# Designing a minibinder for SdhE: oily and charged groups on one surface

How does a small protein grip a surface where leucines and aromatic rings sit right beside glutamates and a lysine? Hydrophobic groups favor burial, while charged groups resist it unless a partner replaces the water they lose. This is the problem posed by a mostly helical site on the FAD assembly factor SdhE from Thiomicrorhabdus.

Target sequence: MNDMESQQSFEIWKKQMRFAAKRGNLETELLLVKFINQLQFYPQEDRQHLQQLLAQSDQDLFCWLLQASEHVDPACDDSIPAQFRSLIQQIKTVYLS

Starting binder, 85 residues: NKELDEFIERVIRRYGKAFKYVYKNREKYRSYFSEEEFEKVFNAIENPESYKEKLRKINLKLLFKFVRFLRRVLKENPKEIRKLQ

All structures and outcomes here come from computation rather than experiment.

The binder meets the target with two helices. Helix 1 presents Glu3, Phe7, Arg10 and Arg14, and helix 4 presents Leu60, Lys61, Phe64, Val67 and Arg71. Each variant is built on the best design so far, the incumbent, and compared with it. Changes always refer to the binder.

## 1. F7V

Q: Is F7V expected to increase the binder's affinity for the target?

A: No; a large decrease is expected. Phe7, in helix 1, rests against the target's Leu26, Glu27 and Leu30. With valine, no reliable complex is predicted, probably because the short side chain cannot cover the same hydrophobic surface.

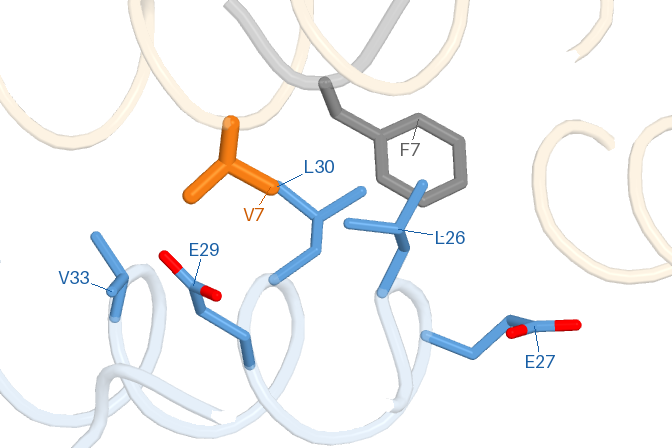
F7V near the target's Leu26, Glu27 and Leu30, with the old side chain gray, the new one orange and target residues blue. In every panel, a dashed line is a polar contact in that particular model; the text goes by what most predictions agree on, which may be fewer bonds.

## 2. Y15Q and F64Y

Q: What do Y15Q and F64Y do to binding?

A: They are predicted to impair it severely. Tyr15, in helix 1, only grazes the target's Leu26, whereas Phe64, in helix 4, nestles among its Glu27, Leu30, Leu66 and Tyr95. The variant has no dependable binding pose. Burying an added hydroxyl may be costly, though either change could be responsible.

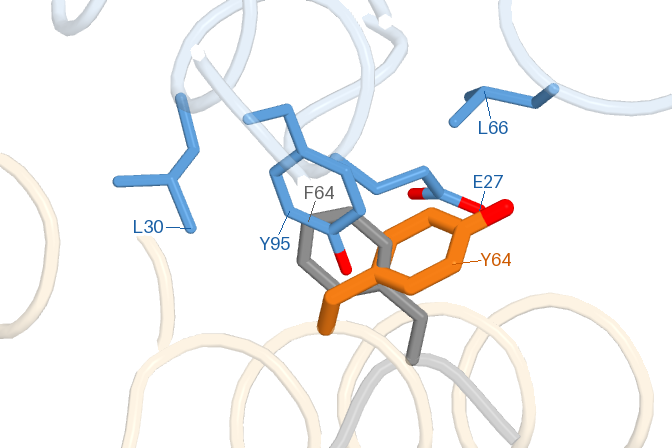
F64Y with the target's Glu27, Leu30, Leu66 and Tyr95.

## 3. F64R

Q: Does F64R make the binder bind better?

A: No, predicted binding is far worse. Arginine might seem a match for the target's Glu27, but the ring it replaces also touches two target leucines and a tyrosine. No convincing complex emerges, suggesting that this largely hydrophobic spot suits a charge poorly.

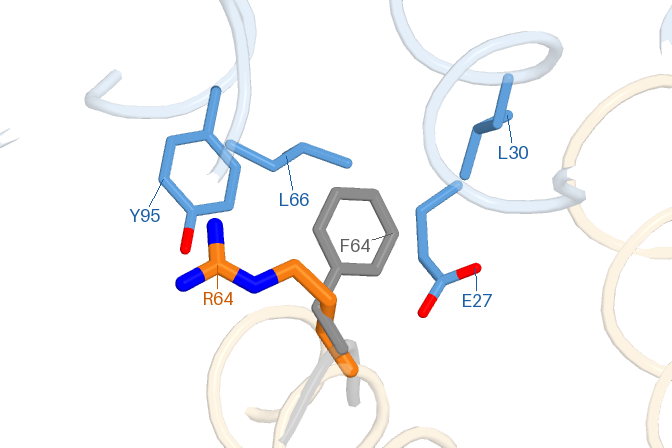
F64R laid onto the earlier design's pose, beside the target's Glu27, Leu30, Leu66 and Tyr95.

## 4. R10W and Y15F

Q: Does the R10W, Y15F variant bind less or more avidly than the incumbent?

A: Less avidly, by prediction. In helix 1, Trp10 keeps the arginine's contact with the target's Leu26 but cannot make its salt bridge to Glu29. Phe15 has no lasting target contact. The binder's Glu3 and Lys61 gain packing on Val33 and Leu96 respectively, but Glu3 loses its hydrogen bond to Asn37 and Arg14 leaves Leu26. Trading polar bonds for packing appears unprofitable here.

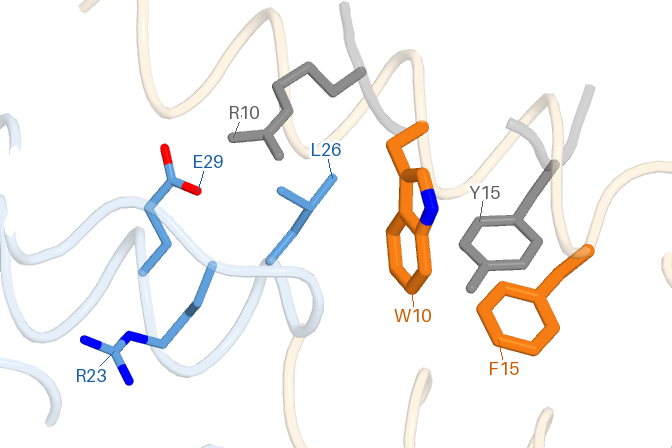
R10W and Y15F with the target's Arg23, Leu26 and Glu29.

## 5. V11I and F64M

Q: Do V11I and F64M give the target a stronger partner?

A: No, a much weaker one is predicted. Val11, in helix 1, merely brushes the target's Leu26. Methionine keeps position 64 hydrophobic, yet the variant cannot be placed reliably on the target. A flexible chain may be a poor substitute for a flat ring, although Ile11 could also contribute.

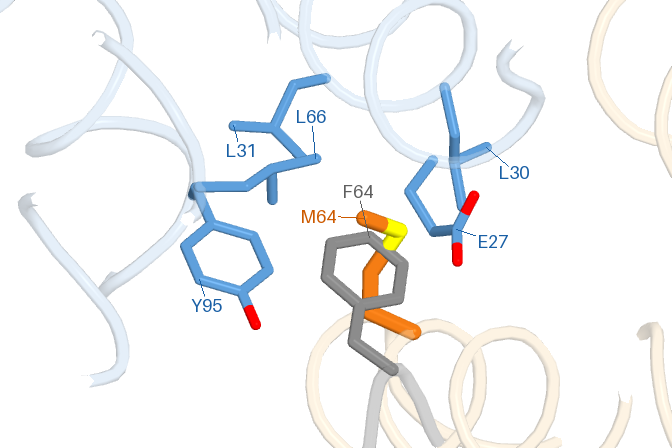
F64M among the target's Glu27, Leu30, Leu31, Leu66 and Tyr95.

## 6. L60Y and R71N

Q: Are L60Y and R71N expected to increase affinity?

A: No; a steep decrease is expected. In helix 4, Leu60 lies against the target's Lys34 and Arg71 forms a salt bridge with its Glu27. One change adds bulk and the other removes a charge. With no trustworthy pose, their effects cannot be separated.

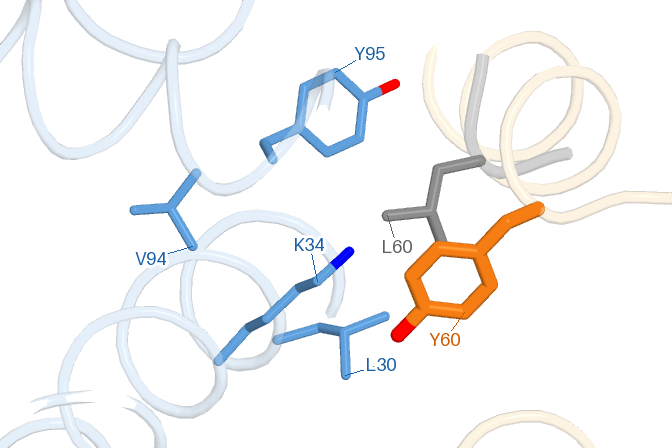
L60Y near the target's Leu30, Lys34, Val94 and Tyr95.

## 7. K61R

Q: What does K61R do to binding?

A: It enhances predicted binding, and the variant becomes the incumbent. Both lysine and arginine at this helix 4 position lean on the target's Tyr95. Arginine's flat guanidinium group may suit an aromatic neighbor better, but the unchanged contact does not itself explain the gain.

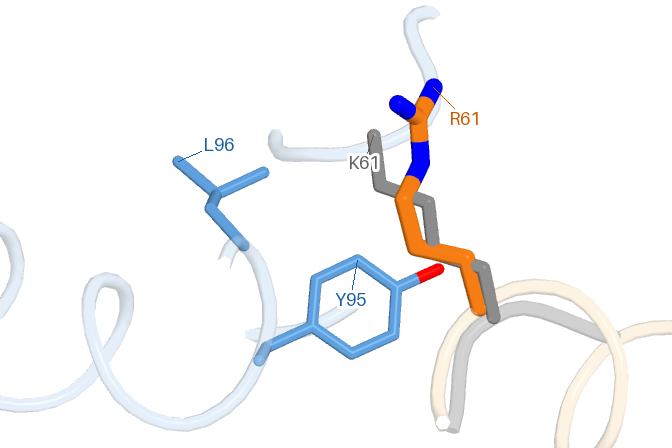
K61R beside the target's Tyr95 and Leu96.

## 8. V67K and R68N

Q: Do V67K and R68N make the binder bind better?

A: No, modelled binding is far worse. In helix 4, Lys67 replaces valine's packing on the target's Glu27 with a salt bridge, while position 68 stays marginal. The binder's Leu4 and Leu60 gain packing, but its Arg10 loses the bridge to Glu29, Arg14 leaves Leu26, and Phe64 loses a contact the incumbent makes with Leu31. The new ion pair seems not to repay these losses.

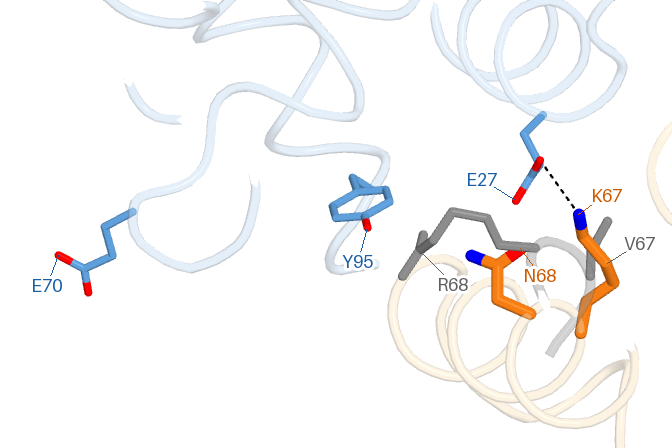
V67K and R68N with the target's Glu27, Glu70 and Tyr95.

## 9. E49D

Q: Does the E49D variant bind less or more avidly than the incumbent?

A: About equally avidly, as computed, so the incumbent stays. Position 49, in helix 3, has no persistent target contact with either residue, and the change preserves its charge.

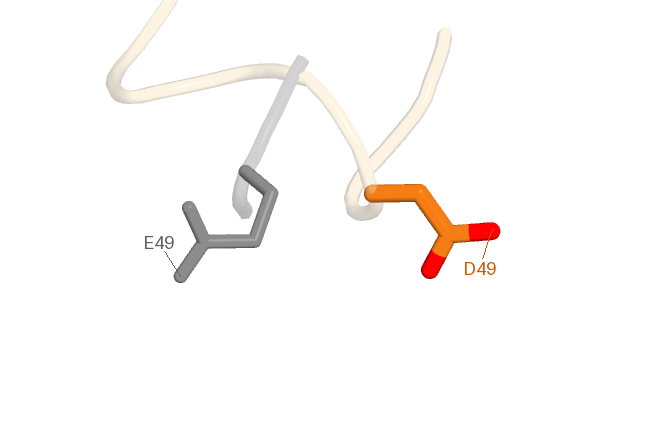
E49D, with the old binder laid onto the new pose and no target residue close enough to draw.

## 10. F7D and R61Q

Q: Do F7D and R61Q give the target a stronger partner?

A: No, the prediction is a far weaker one, without a reliable pose. Aspartate removes the ring covering the target's Leu26 and Leu30 and brings negative charge near its Glu27. That fits the need for hydrophobic bulk suggested by F7V, though replacing Arg61 beside the target's Tyr95 may also matter.

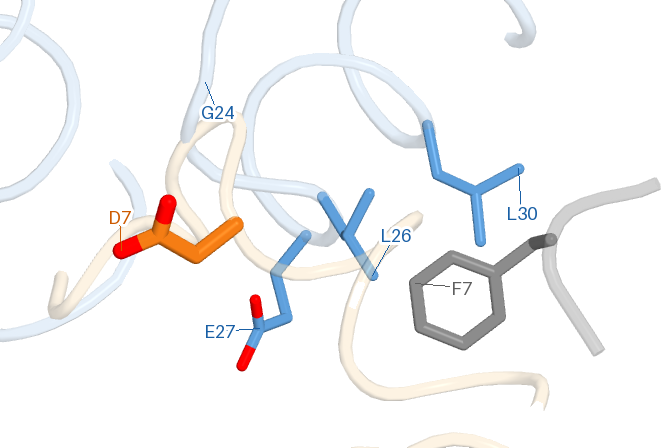
F7D laid onto the earlier design's pose, near the target's Leu26, Glu27 and Leu30.

## 11. R14L and F64L

Q: Are R14L and F64L expected to increase affinity?

A: No; a large decrease is expected. In the incumbent, Arg14 of helix 1 touches the target's Leu26, and Phe64 contacts its Glu27, Leu30, Leu31, Leu66 and Tyr95. The two leucines yield no credible complex. Hydrophobicity alone may be insufficient at position 64, but the loss of Arg14 clouds that inference.

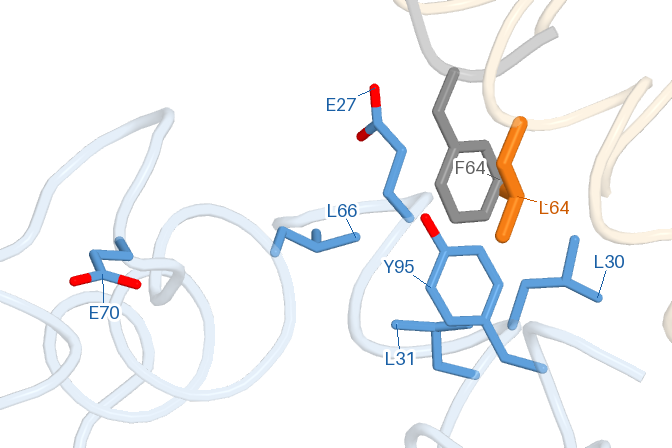
F64L among the target's Glu27, Leu30, Leu31, Leu66 and Tyr95.

## 12. V67Q

Q: What does V67Q do to binding?

A: It greatly impairs predicted binding. Val67 sits against the target's Glu27, and although glutamine could in principle hydrogen-bond there, no dependable pose results. Together with the V67K variant, this suggests a preference for a compact nonpolar side chain, even beside an acid.

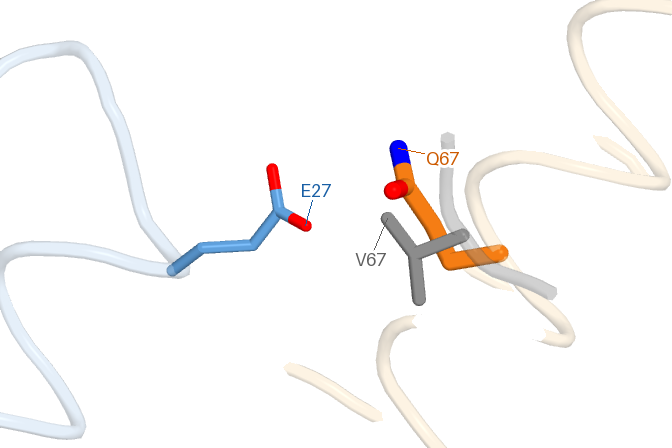
V67Q next to the target's Glu27.

## 13. R10Y and V67K

Q: Do R10Y and V67K make the binder bind better?

A: No, it is predicted to bind worse. Tyr10 retains contact with the target's Leu26 but gives up the Glu29 salt bridge. Lys67 pairs with the target's Glu27 while the binder's Arg71 loses that partner, so one bridge replaces another. The binder's Leu4 gains Leu30, but its Arg14 and Phe64 lose Leu26 and Leu31 respectively. Either change could account for the decline.

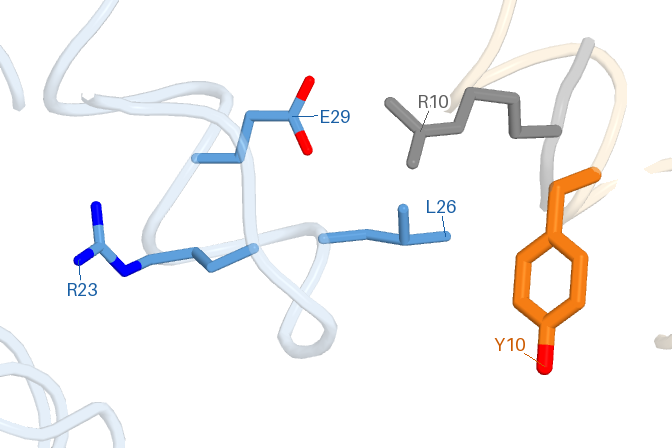
R10Y with the target's Arg23, Leu26 and Glu29.

## 14. N1D and F69I

Q: Does the N1D, F69I variant bind less or more avidly than the incumbent?

A: More avidly, by prediction, and both changes are kept. Asn1, in the loop at the binder's start, hardly reaches the target's Lys34, whereas Asp1 forms a salt bridge with it. Position 69, in helix 4, has no stable target contact before or after. The new bridge is the likelier explanation, though it is not tested alone.

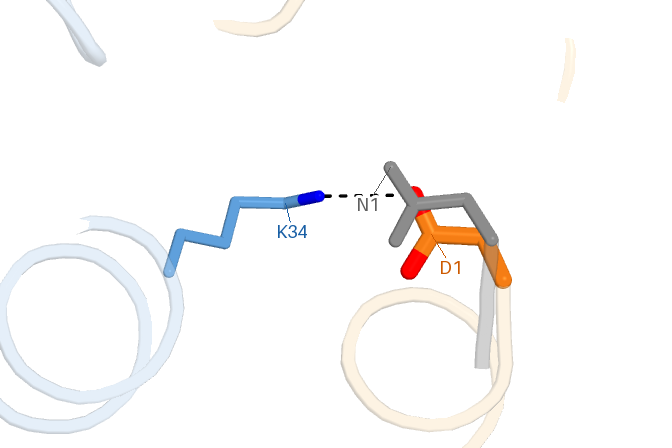
N1D beside the target's Lys34.

## 15. Y51R and K83R

Q: Do Y51R and K83R give the target a stronger partner?

A: Yes, a stronger one is predicted, and it becomes the incumbent. Neither position 51 in helix 3 nor position 83 in helix 5 holds a contact with the target, before or after. The contacts leave this gain unexplained.

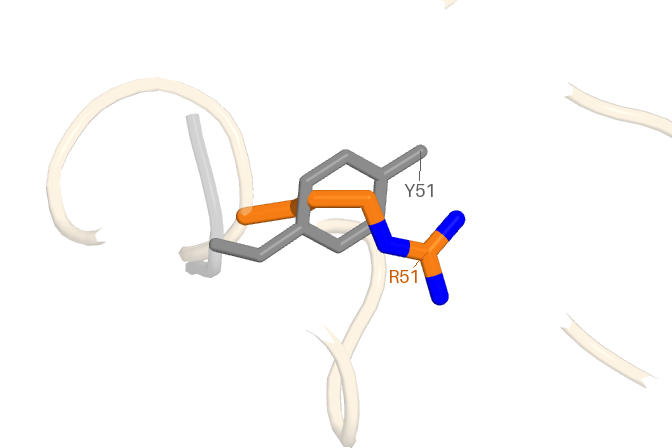
Y51R, with no target residue close enough to draw.

## 16. R14P and R68N

Q: Are R14P and R68N expected to increase affinity?

A: No; a sharp decrease is expected. Arg14 hydrogen-bonds to the backbone of the target's Gly24 and lies against its Leu26. Proline keeps neither contact and, lacking a backbone NH, may also distort helix 1. Position 68 only skims the target's Glu27 with either residue, so Pro14 is the more plausible cause.

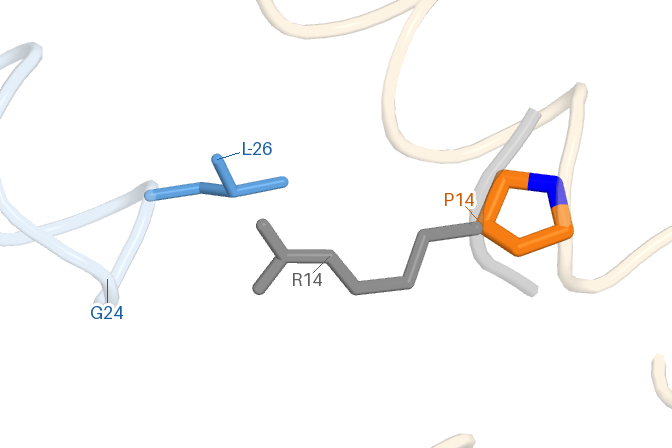
R14P near the target's Gly24 and Leu26.

## 17. A18T and R71E

Q: What do A18T and R71E do to binding?

A: They enhance predicted binding, and both are carried forward. Position 18, in helix 1, stays clear of the target. Glu71 gives up arginine's salt bridge to the target's Glu27, but the binder's Arg68 takes over that partner and also rests on Phe62. The binder's Glu3 gains a bridge to Lys34, while its Arg61 leaves Tyr95. This rearrangement may explain the gain, though neither change is isolated. It also shows that Arg71 can be spared in this setting.

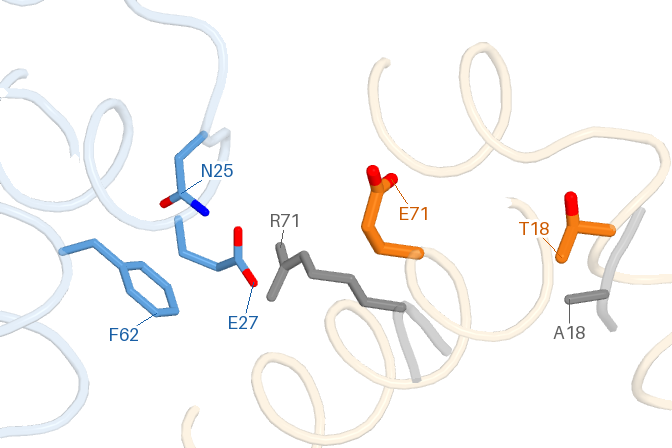
R71E and A18T with the target's Asn25, Glu27 and Phe62.

## 18. E3T

Q: Does E3T make the binder bind better?

A: No, predicted binding is far worse. Glu3, in helix 1, packs and forms a salt bridge with the target's Lys34 and hydrogen-bonds to its Asn37. Threonine keeps the hydrogen bond and touches the target's Leu30 and Val33, but loses Lys34. The acid's charge and reach appear to be worth more than the new packing.

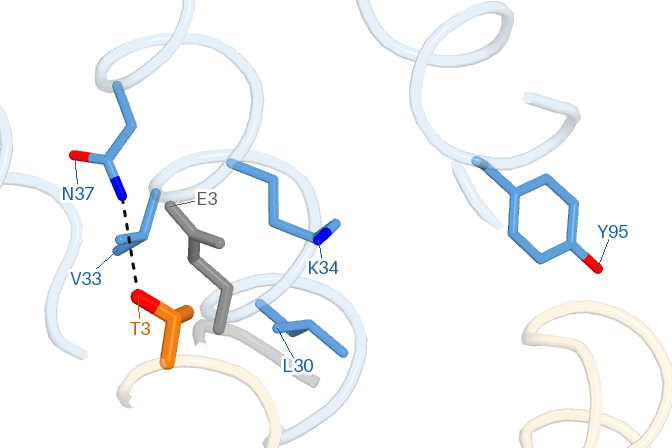
E3T with the target's Leu30, Val33, Lys34 and Asn37.

## What this target wants

The best design overall is variant 17, carrying N1D, A18T, Y51R, K61R, F69I, R71E and K83R. It has a confidently modelled interface and is predicted to bind far better than the start.

Final binder: DKELDEFIERVIRRYGKTFKYVYKNREKYRSYFSEEEFEKVFNAIENPESRKEKLRKINLRLLFKFVRILERVLKENPKEIRRLQ

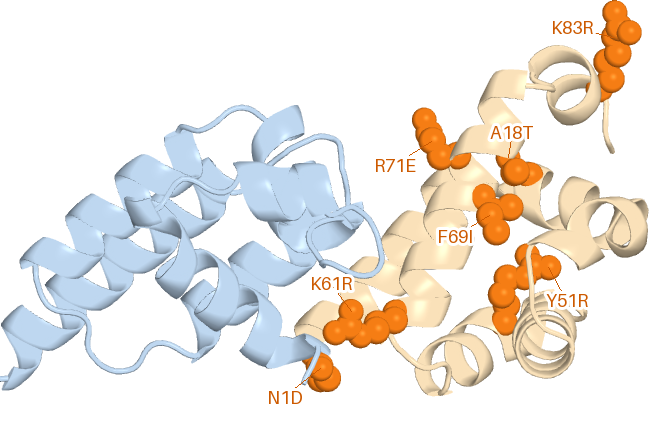
The whole final complex, with the target pale blue, the binder pale orange and side chains that differ from the start as orange spheres.

The predictions favor a hydrophobic center built on two binder phenylalanines. Phe7 covers the target's Leu26, Glu27 and Leu30, and Phe64 meets its Glu27, Leu30, Leu31 and Leu66. Beside them, the binder's compact Val67 rests on Glu27 and its Leu60 on Tyr95 and Leu96.

Around that center, the predictions favor matching charges. Acids at binder positions 1 and 3 pair with the target's Lys34 and hydrogen-bond to Tyr95 and Asn37 respectively. Binder arginines at 10 and 68 pair with the target's Glu29 and Glu27, while those at 14 and 61 reach the backbone of Gly24 and Leu96.

The clearest things to avoid, each tested alone, are shrinking Phe7, putting arginine in place of Phe64, making Val67 longer and polar, and replacing Glu3 with a short neutral residue. Paired changes also caution against other substitutes for Phe64, aromatics at position 10 and proline at 14. The predictions favor a new salt bridge only when the central packing survives with it.